Engineer: The target is a DUF721 domain-containing protein from Bacteria candidate phyla: MNERMKNWQVVEKWAEIVGDRIAEHTRATGVDSKNLFVEVDNPMWQSQLFLMKESIIKKIKKYSVNIKDIKFHIASSSRSSEEHV

The starting nanobody, numbered sequentially, is: QVQLVETGGGLVQTGGSLRLSCKASGRTFNIEGMGWFRQAPGKERDFVAKISWSSGSTTYADSVKGRFTISRDNASNMVYLLMNNLKPEDTAVYYCAAGNLDLPNPERPELWSYWGQGTQVTVSS

The two are predicted to dock like this:
């Protein structure tokens, strides 16, 4: 399996990697050569997931050795989002 | 697809001991952590103890350190909680939990994917 296919396997297997509870609040959206991109539905979950980053990467290495980091972003289409000036 | 079943709850006197057991079944291949929580009437579900599946390392809530011991049996997919020197404050429903990650923040019940039905522990004064 080539590098690009192994990296995309992580995106497809996201719920299996992190479990159903975490997957309810997250979505793996894409991957580049070294980063996994994950949308998160609120800031409280983003904070918890940031603390868990090393644990998630350790498990990701069972699928791809190339991914070294995870970028967590709040989903911009969330109904709970508010903008303040 | 993991089922957890707790056993070993009951009534015990202050200062007594009890051992809880949790059997994991189903697709346990992906489990990286198991632990125990407890919930007293009118209170939130509180972390008690965690054991890492791969390393065997353990974490305890401060309120149970030195009194409770979490352990595992790899061959039987069992996790145990040995509770010594029990106090009335330990009275609660005890829940077994499991997750796909070895959590650095195990005290957060919302991060755990699988839960048992709970077993009642009552410590009389």
């Amino acid at each position: 399996m080539n590098e690009r296919m192994k990296n995309w396997q992580v995106v497809e297997k996201w719920a299996e990697i992190v479990g159903d509870r975490i997957a309810e609040h997250t979505r793996a959206t894409g991957v580049d050569s070294k980063n996994l991109f994950v949308e998160v539905d609120n800031p409280m979950w983003q904070s918890q997931l940031f603390l868990m980053k090393e644990s998630i990467i350790k498990k990701i290495k069972k699928y791809s050795v190339n991914i070294k980091d995870i970028k967590f972003h709040i989903a911009s289409s969330s109904r709970s989002s508010e903008e303040h000036v | 697809q993991v089922q957890l079943v707790e056993t070993g709850g009951g009534l015990v006197q202050t200062g007594g001991s009890l051992r809880l057991s949790c059997k994991a079944s189903g697709r346990t291949f992906n489990i990286e952590g198991m632990g125990w929580f407890r919930q007293a009437p009118g209170k939130e579900r509180d972390f008690v103890a965690k054991i890492s599946w791969s390393s065997g390392s353990t974490t305890y809530a401060d309120s149970v350190k030195g009194r409770f011991t979490i352990s595992r049996d790899n061959a039987s997919n069992m996790v145990y909680l040995l509770m010594n020197n029990l106090k009335p404050e330990d009275t609660a429903v005890y829940y077994c939990a499991a997750g796909n990650l070895d959590l650095p923040n195990p005290e957060r019940p919302e991060l755990w994917s699988y839960w048992g039905q709970g077993t009642q522990v009552t410590v009389s004064s």

Analyst: All structures and binding changes here are predicted, not measured.

Engineer: What happens to binding with N100T+P104A in CDR3?

Analyst: It probably deteriorates. The hydrogen bond from position 100 to the target's E16 backbone shifts to I17, V18 and G19, while alanine at 104 meets the target's L51 instead of M52. Losing proline may also loosen the loop. The starting design remains the parent sequence.

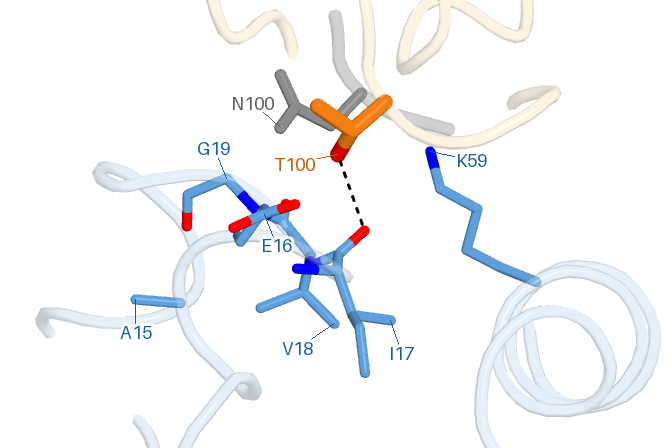
N100T near target E16 to G19 and K59, with the old side chain gray, the new orange and the target blue. Here and below, any dashes link polar atoms that lie close in one sampled model; the text goes by what most predictions agree on, which may be fewer bonds.

Engineer: Imagine R108S+E110P. How would affinity compare?

Analyst: Predicted affinity is far lower, with no reliable placement on the target. R108 rests against the target's Q48, a contact serine may be too short to keep, while E110 only grazes its R21 and W45.

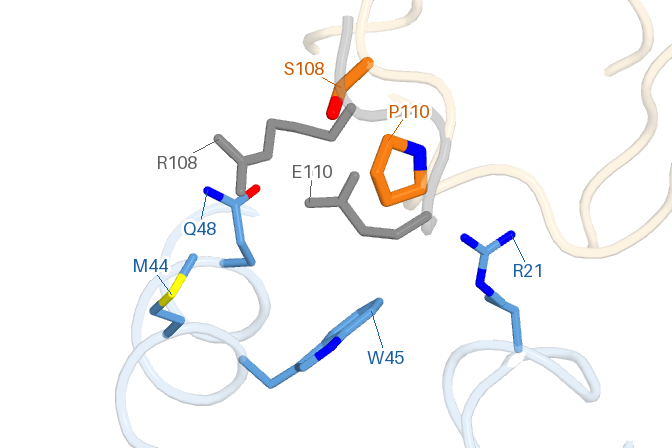
R108S+E110P beside target R21, W45 and Q48.

Engineer: Does N30S+G99T+L111G weaken the hold?

Analyst: No, the modelled hold becomes much firmer, and this becomes the parent sequence. In CDR1, S30 keeps the backbone hydrogen bond to the target's K59 but leaves its E16, which binder F29 now touches. Position 99 has no steady contact either way, and G111 largely gives up leucine's contacts with target W45 and M52. Binder E32 gains a salt bridge to target K59, and L101 reaches target S55. The loops may settle better, though no single substitution can take the credit.

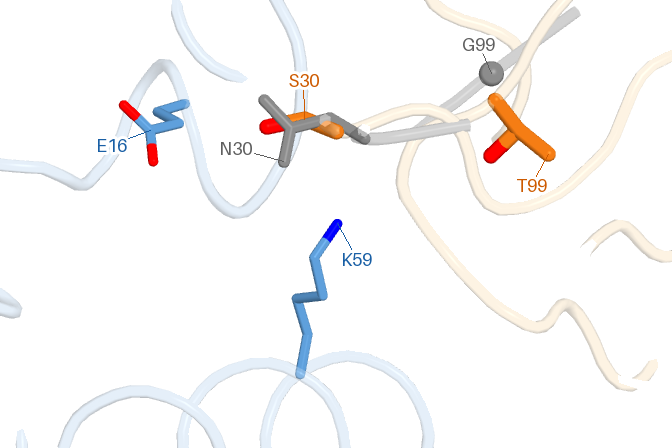
N30S and G99T with target E16 and K59.

Engineer: Suppose we introduce S113K+Y114K.

Analyst: Binding would probably weaken sharply, and no dependable pose emerges. In the parent sequence, these CDR3 residues lie along the target's V18 to R21 and hydrogen-bond to its backbone. Long, positive lysines may fit poorly beside that arginine.

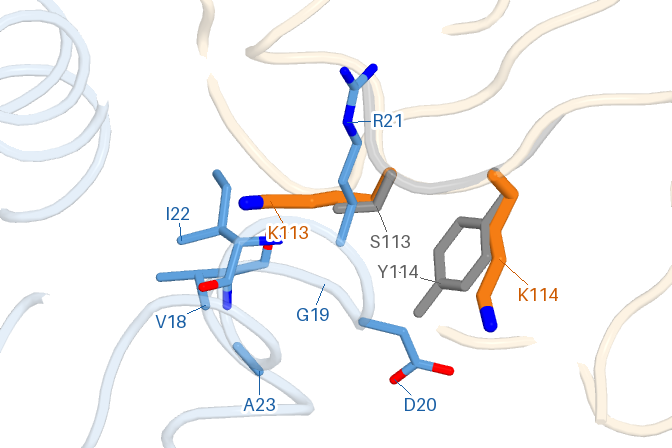
S113K+Y114K laid onto the earlier pose, near target G19, D20 and R21.

Engineer: Briefly, N100I+E110S+S113Q?

Analyst: Predicted binding is badly impaired, and the pose is uncertain. Isoleucine lacks the amide that N100 can offer the target's E16 backbone, serine shortens a side chain lying against its W45 and Q48, and glutamine may crowd its G19.

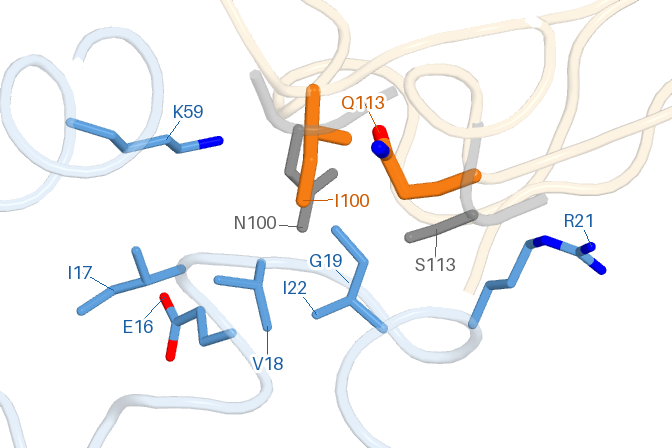
N100I and S113Q near target E16, G19 and R21.

Engineer: What happens with N100W+Y114V?

Analyst: Binding probably deteriorates greatly, with no convincing complex. Tryptophan may be too large where N100 meets the target's V18 and G19, and valine removes the ring that covers its G19 and D20.

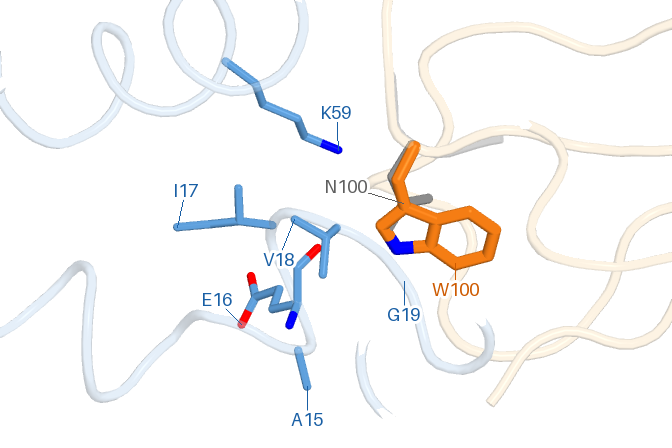
N100W near target E16, V18 and G19.

Engineer: How would a version with P104T+E110L compare?

Analyst: Its expected affinity is higher, making it the new parent sequence. Position 104 stays at the fringe, near the target's S55. Leucine keeps glutamate's contacts with target W45 and Q48, and an uncharged side chain plausibly suits the tryptophan better. The gain comes despite losing two contacts, binder E32 with target K59 as a salt bridge and binder L103 with target M52.

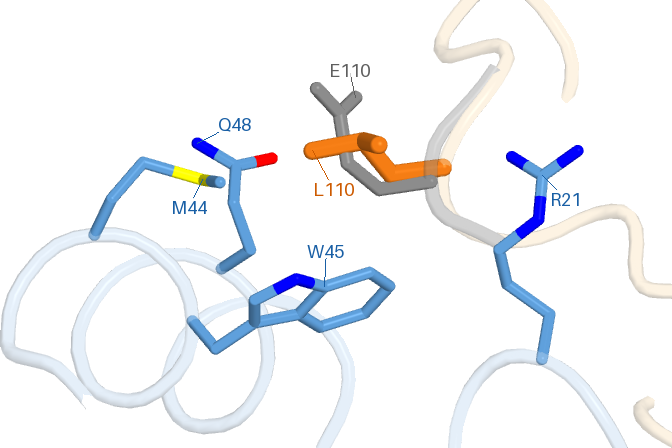
E110L beside target W45 and Q48.

Engineer: Does L103V+T104I reduce the hold?

Analyst: Yes, the predicted hold is greatly reduced. Both CDR3 positions only brush the target around its S55, before and after, and binder R108 even gains contact with target L51. The contacts don't explain a loss this large.

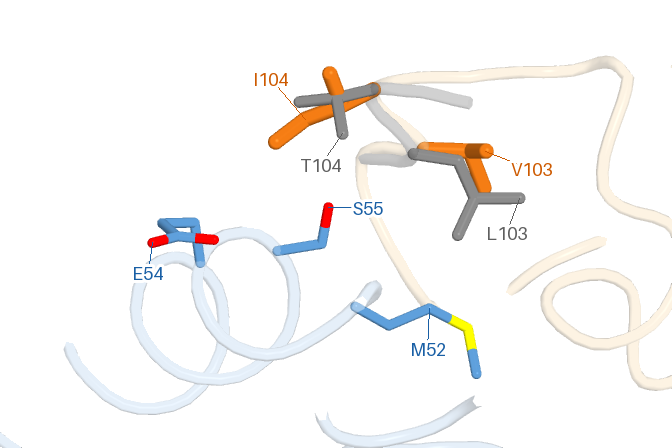
L103V+T104I near target M52, E54 and S55.

Engineer: Suppose the binder carries S113R+Y114N.

Analyst: Binding would likely be much weaker, with no trustworthy pose. Arginine brings bulk and like charge to where serine nestles against the target's G19 and R21, and asparagine removes the ring resting on its D20.

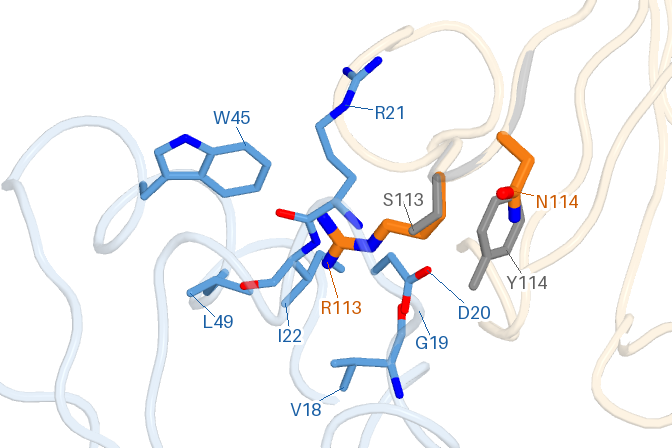
S113R+Y114N laid onto the earlier pose, near target G19, D20 and R21.

Engineer: S55D+L110P and binding?

Analyst: The prediction improves, so this is now the parent sequence. The binder's position 55, in CDR2, makes no lasting contact with either residue. P110 keeps the contacts with target W45 and Q48, and its ring may stiffen the loop. Binder E32 regains its salt bridge to target K59, and Y114 adds a hydrogen bond to target D20. Proline's earlier poor showing may therefore reflect R108S or the different surrounding sequence.

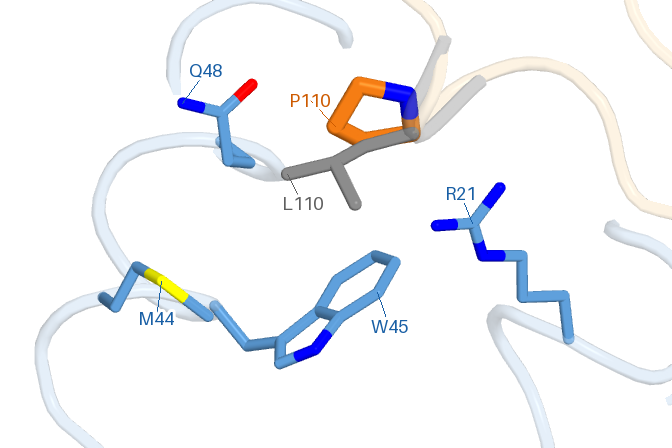
L110P beside target W45 and Q48.

Engineer: What does D102P+W112I do to binding?

Analyst: It probably deteriorates severely, and the binder finds no clear position. D102 forms a salt bridge with the target's K58 and a backbone hydrogen bond to its S55. Proline has neither the charge nor a backbone NH. W112 only skims target R21, though it might support CDR3 internally.

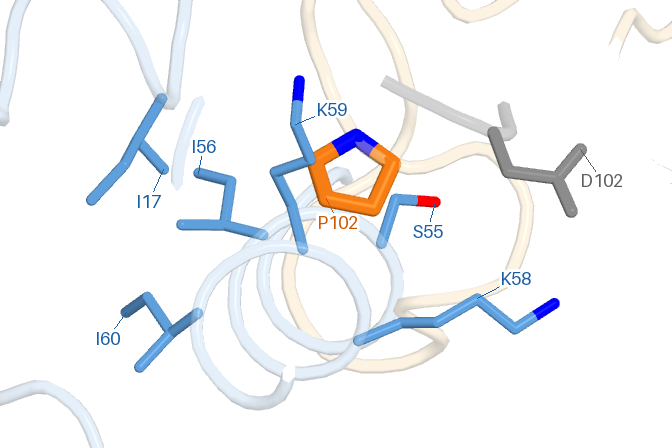
D102P laid onto the earlier pose, near target S55 and K58.

Engineer: Imagine P110T+Y114R. How does affinity compare?

Analyst: Computed affinity is lower. T110 keeps the contacts with target W45 and Q48 and adds a hydrogen bond to Q48, while R114 trades tyrosine's packing and hydrogen bonds for a salt bridge to target D20. But binder S113 lets go of target R21, and E32 loses its bridge to target K59. The new polar bonds apparently don't compensate.

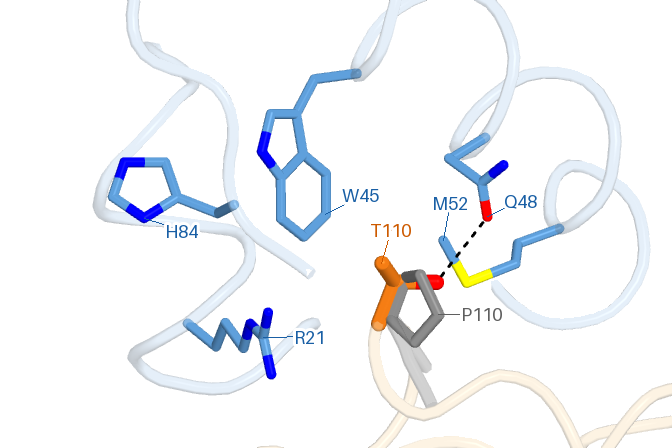
P110T beside target W45 and Q48.

Engineer: Does D102L+S113G loosen the hold?

Analyst: Yes, greatly in the model, which cannot place the binder with confidence. Leucine cannot pair with the charge of the target's K58, and glycine removes the hydroxyl beside its R21 backbone.

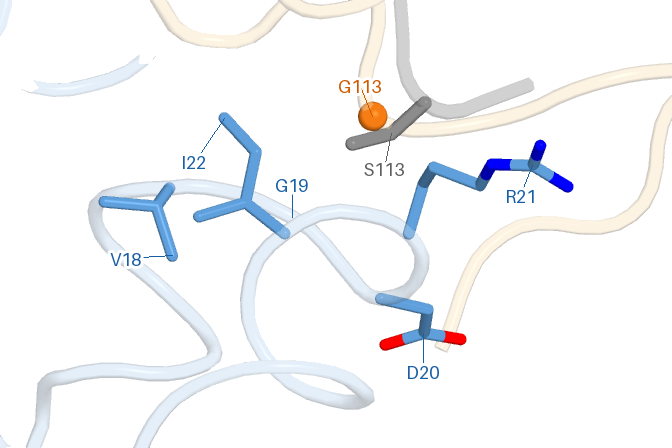
S113G near target G19 and R21.

Engineer: Suppose we make W112Q+S113G.

Analyst: Binding would probably weaken markedly, and the binder adopts a different pose. Both positions leave the target's R21, with Q112 meeting its M44 and G113 just reaching its Q48. This stretch of CDR3 may help set the orientation.

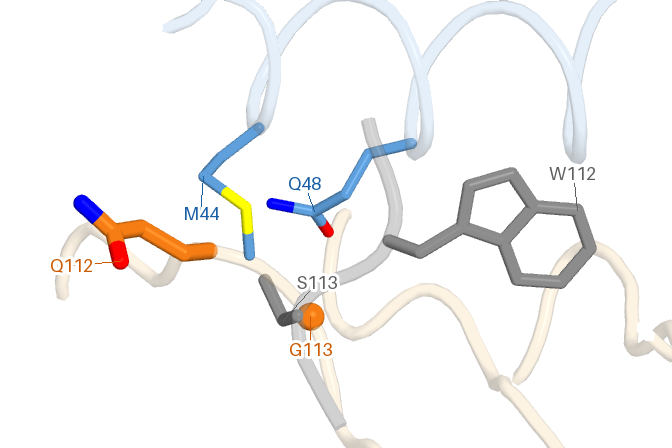
W112Q+S113G near target M44 and Q48, with the old binder laid onto the new pose.

Engineer: In short, F29S+E32Q+S113D?

Analyst: Expected binding is heavily impaired, without a credible pose. The variant removes the ring against the target's E16, neutralizes the partner of its K59 and K62, and puts a negative charge by its R21 backbone, which may suit a hydroxyl better.

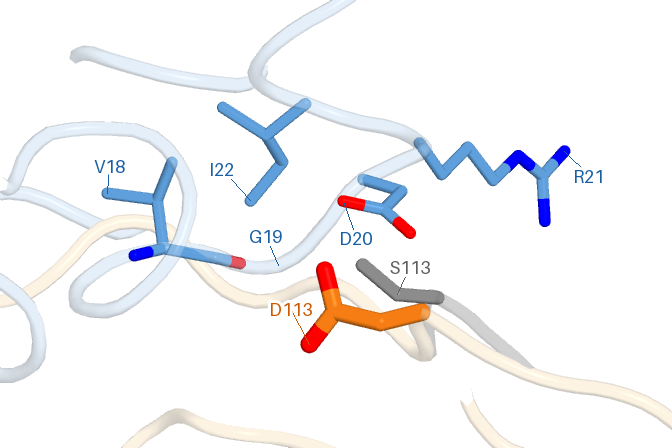
S113D laid onto the earlier pose, near target G19, D20 and R21.

Engineer: What happens with S30N+L101F?

Analyst: Binding probably falls steeply, and no pose is well supported. S30 bonds to the target's K59 through its backbone, as the original asparagine also does. I therefore suspect phenylalanine, which may not fit where L101 sits among target S55, I56 and K59.

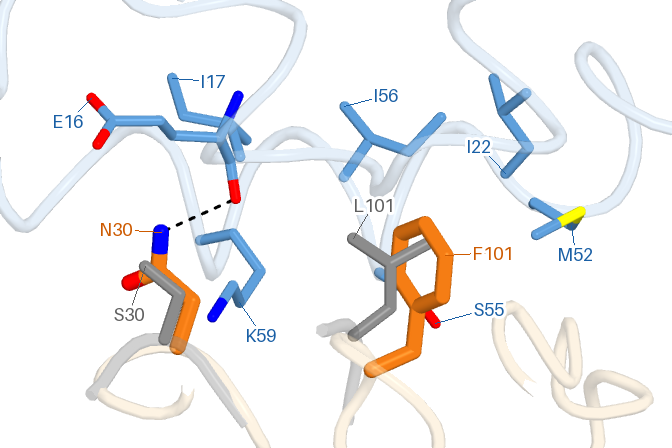
S30N+L101F near target E16, S55, I56 and K59.

Engineer: How would E32I+S113A compare?

Analyst: Predicted affinity is far lower, with the placement unresolved. Isoleucine cannot form salt bridges with the target's K59 and K62, and alanine lacks a hydroxyl to offer its R21 backbone. Either loss could matter.

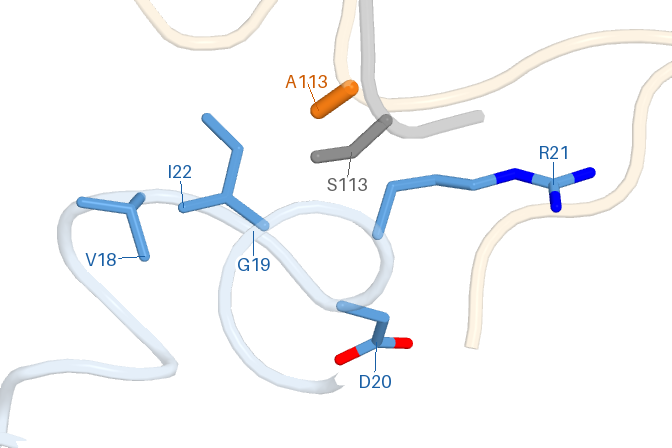
S113A near target G19 and R21.

Engineer: Which design is best overall?

Analyst: The one carrying N30S+S55D+G99T+P104T+E110P+L111G, predicted to bind far better than the start, with a confidently modelled interface: QVQLVETGGGLVQTGGSLRLSCKASGRTFSIEGMGWFRQAPGKERDFVAKISWSDGSTTYADSVKGRFTISRDNASNMVYLLMNNLKPEDTAVYYCAATNLDLTNPERPPGWSYWGQGTQVTVSS

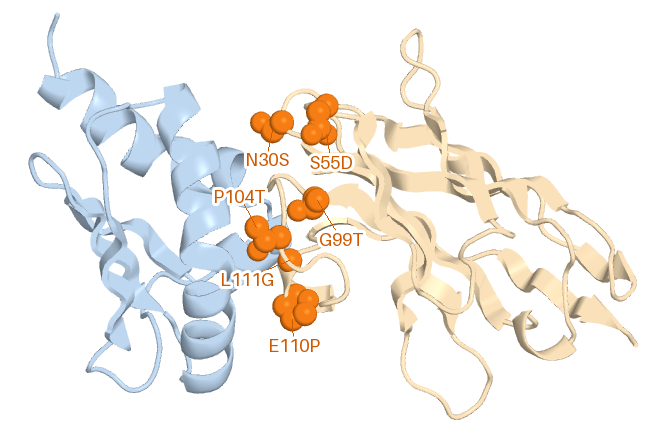
The final complex, target pale blue and binder pale orange, with side chains that differ from the start as orange spheres.

Engineer: What does this target want from a binder?

Analyst: The predictions favor acidic residues at binder positions 32 and 102, facing the target's K59 and K62, and its K58, respectively. They favor leucine at 101 against target I56, and proline or leucine at 110 against target W45. Around the target's E16 to R21, they favor hydrogen bonds to its backbone from compact, polar N100 and S113 and from aromatic Y114. In CDR1, F29 covers target E16 and the S30 backbone holds target K59.

They disfavor removing those acids, enlarging 100 or 101, or replacing Y114, and every variant that changes S113 fares far worse, whether the replacement is larger or smaller. Since the substitutions always come in combination, each preference is an inference.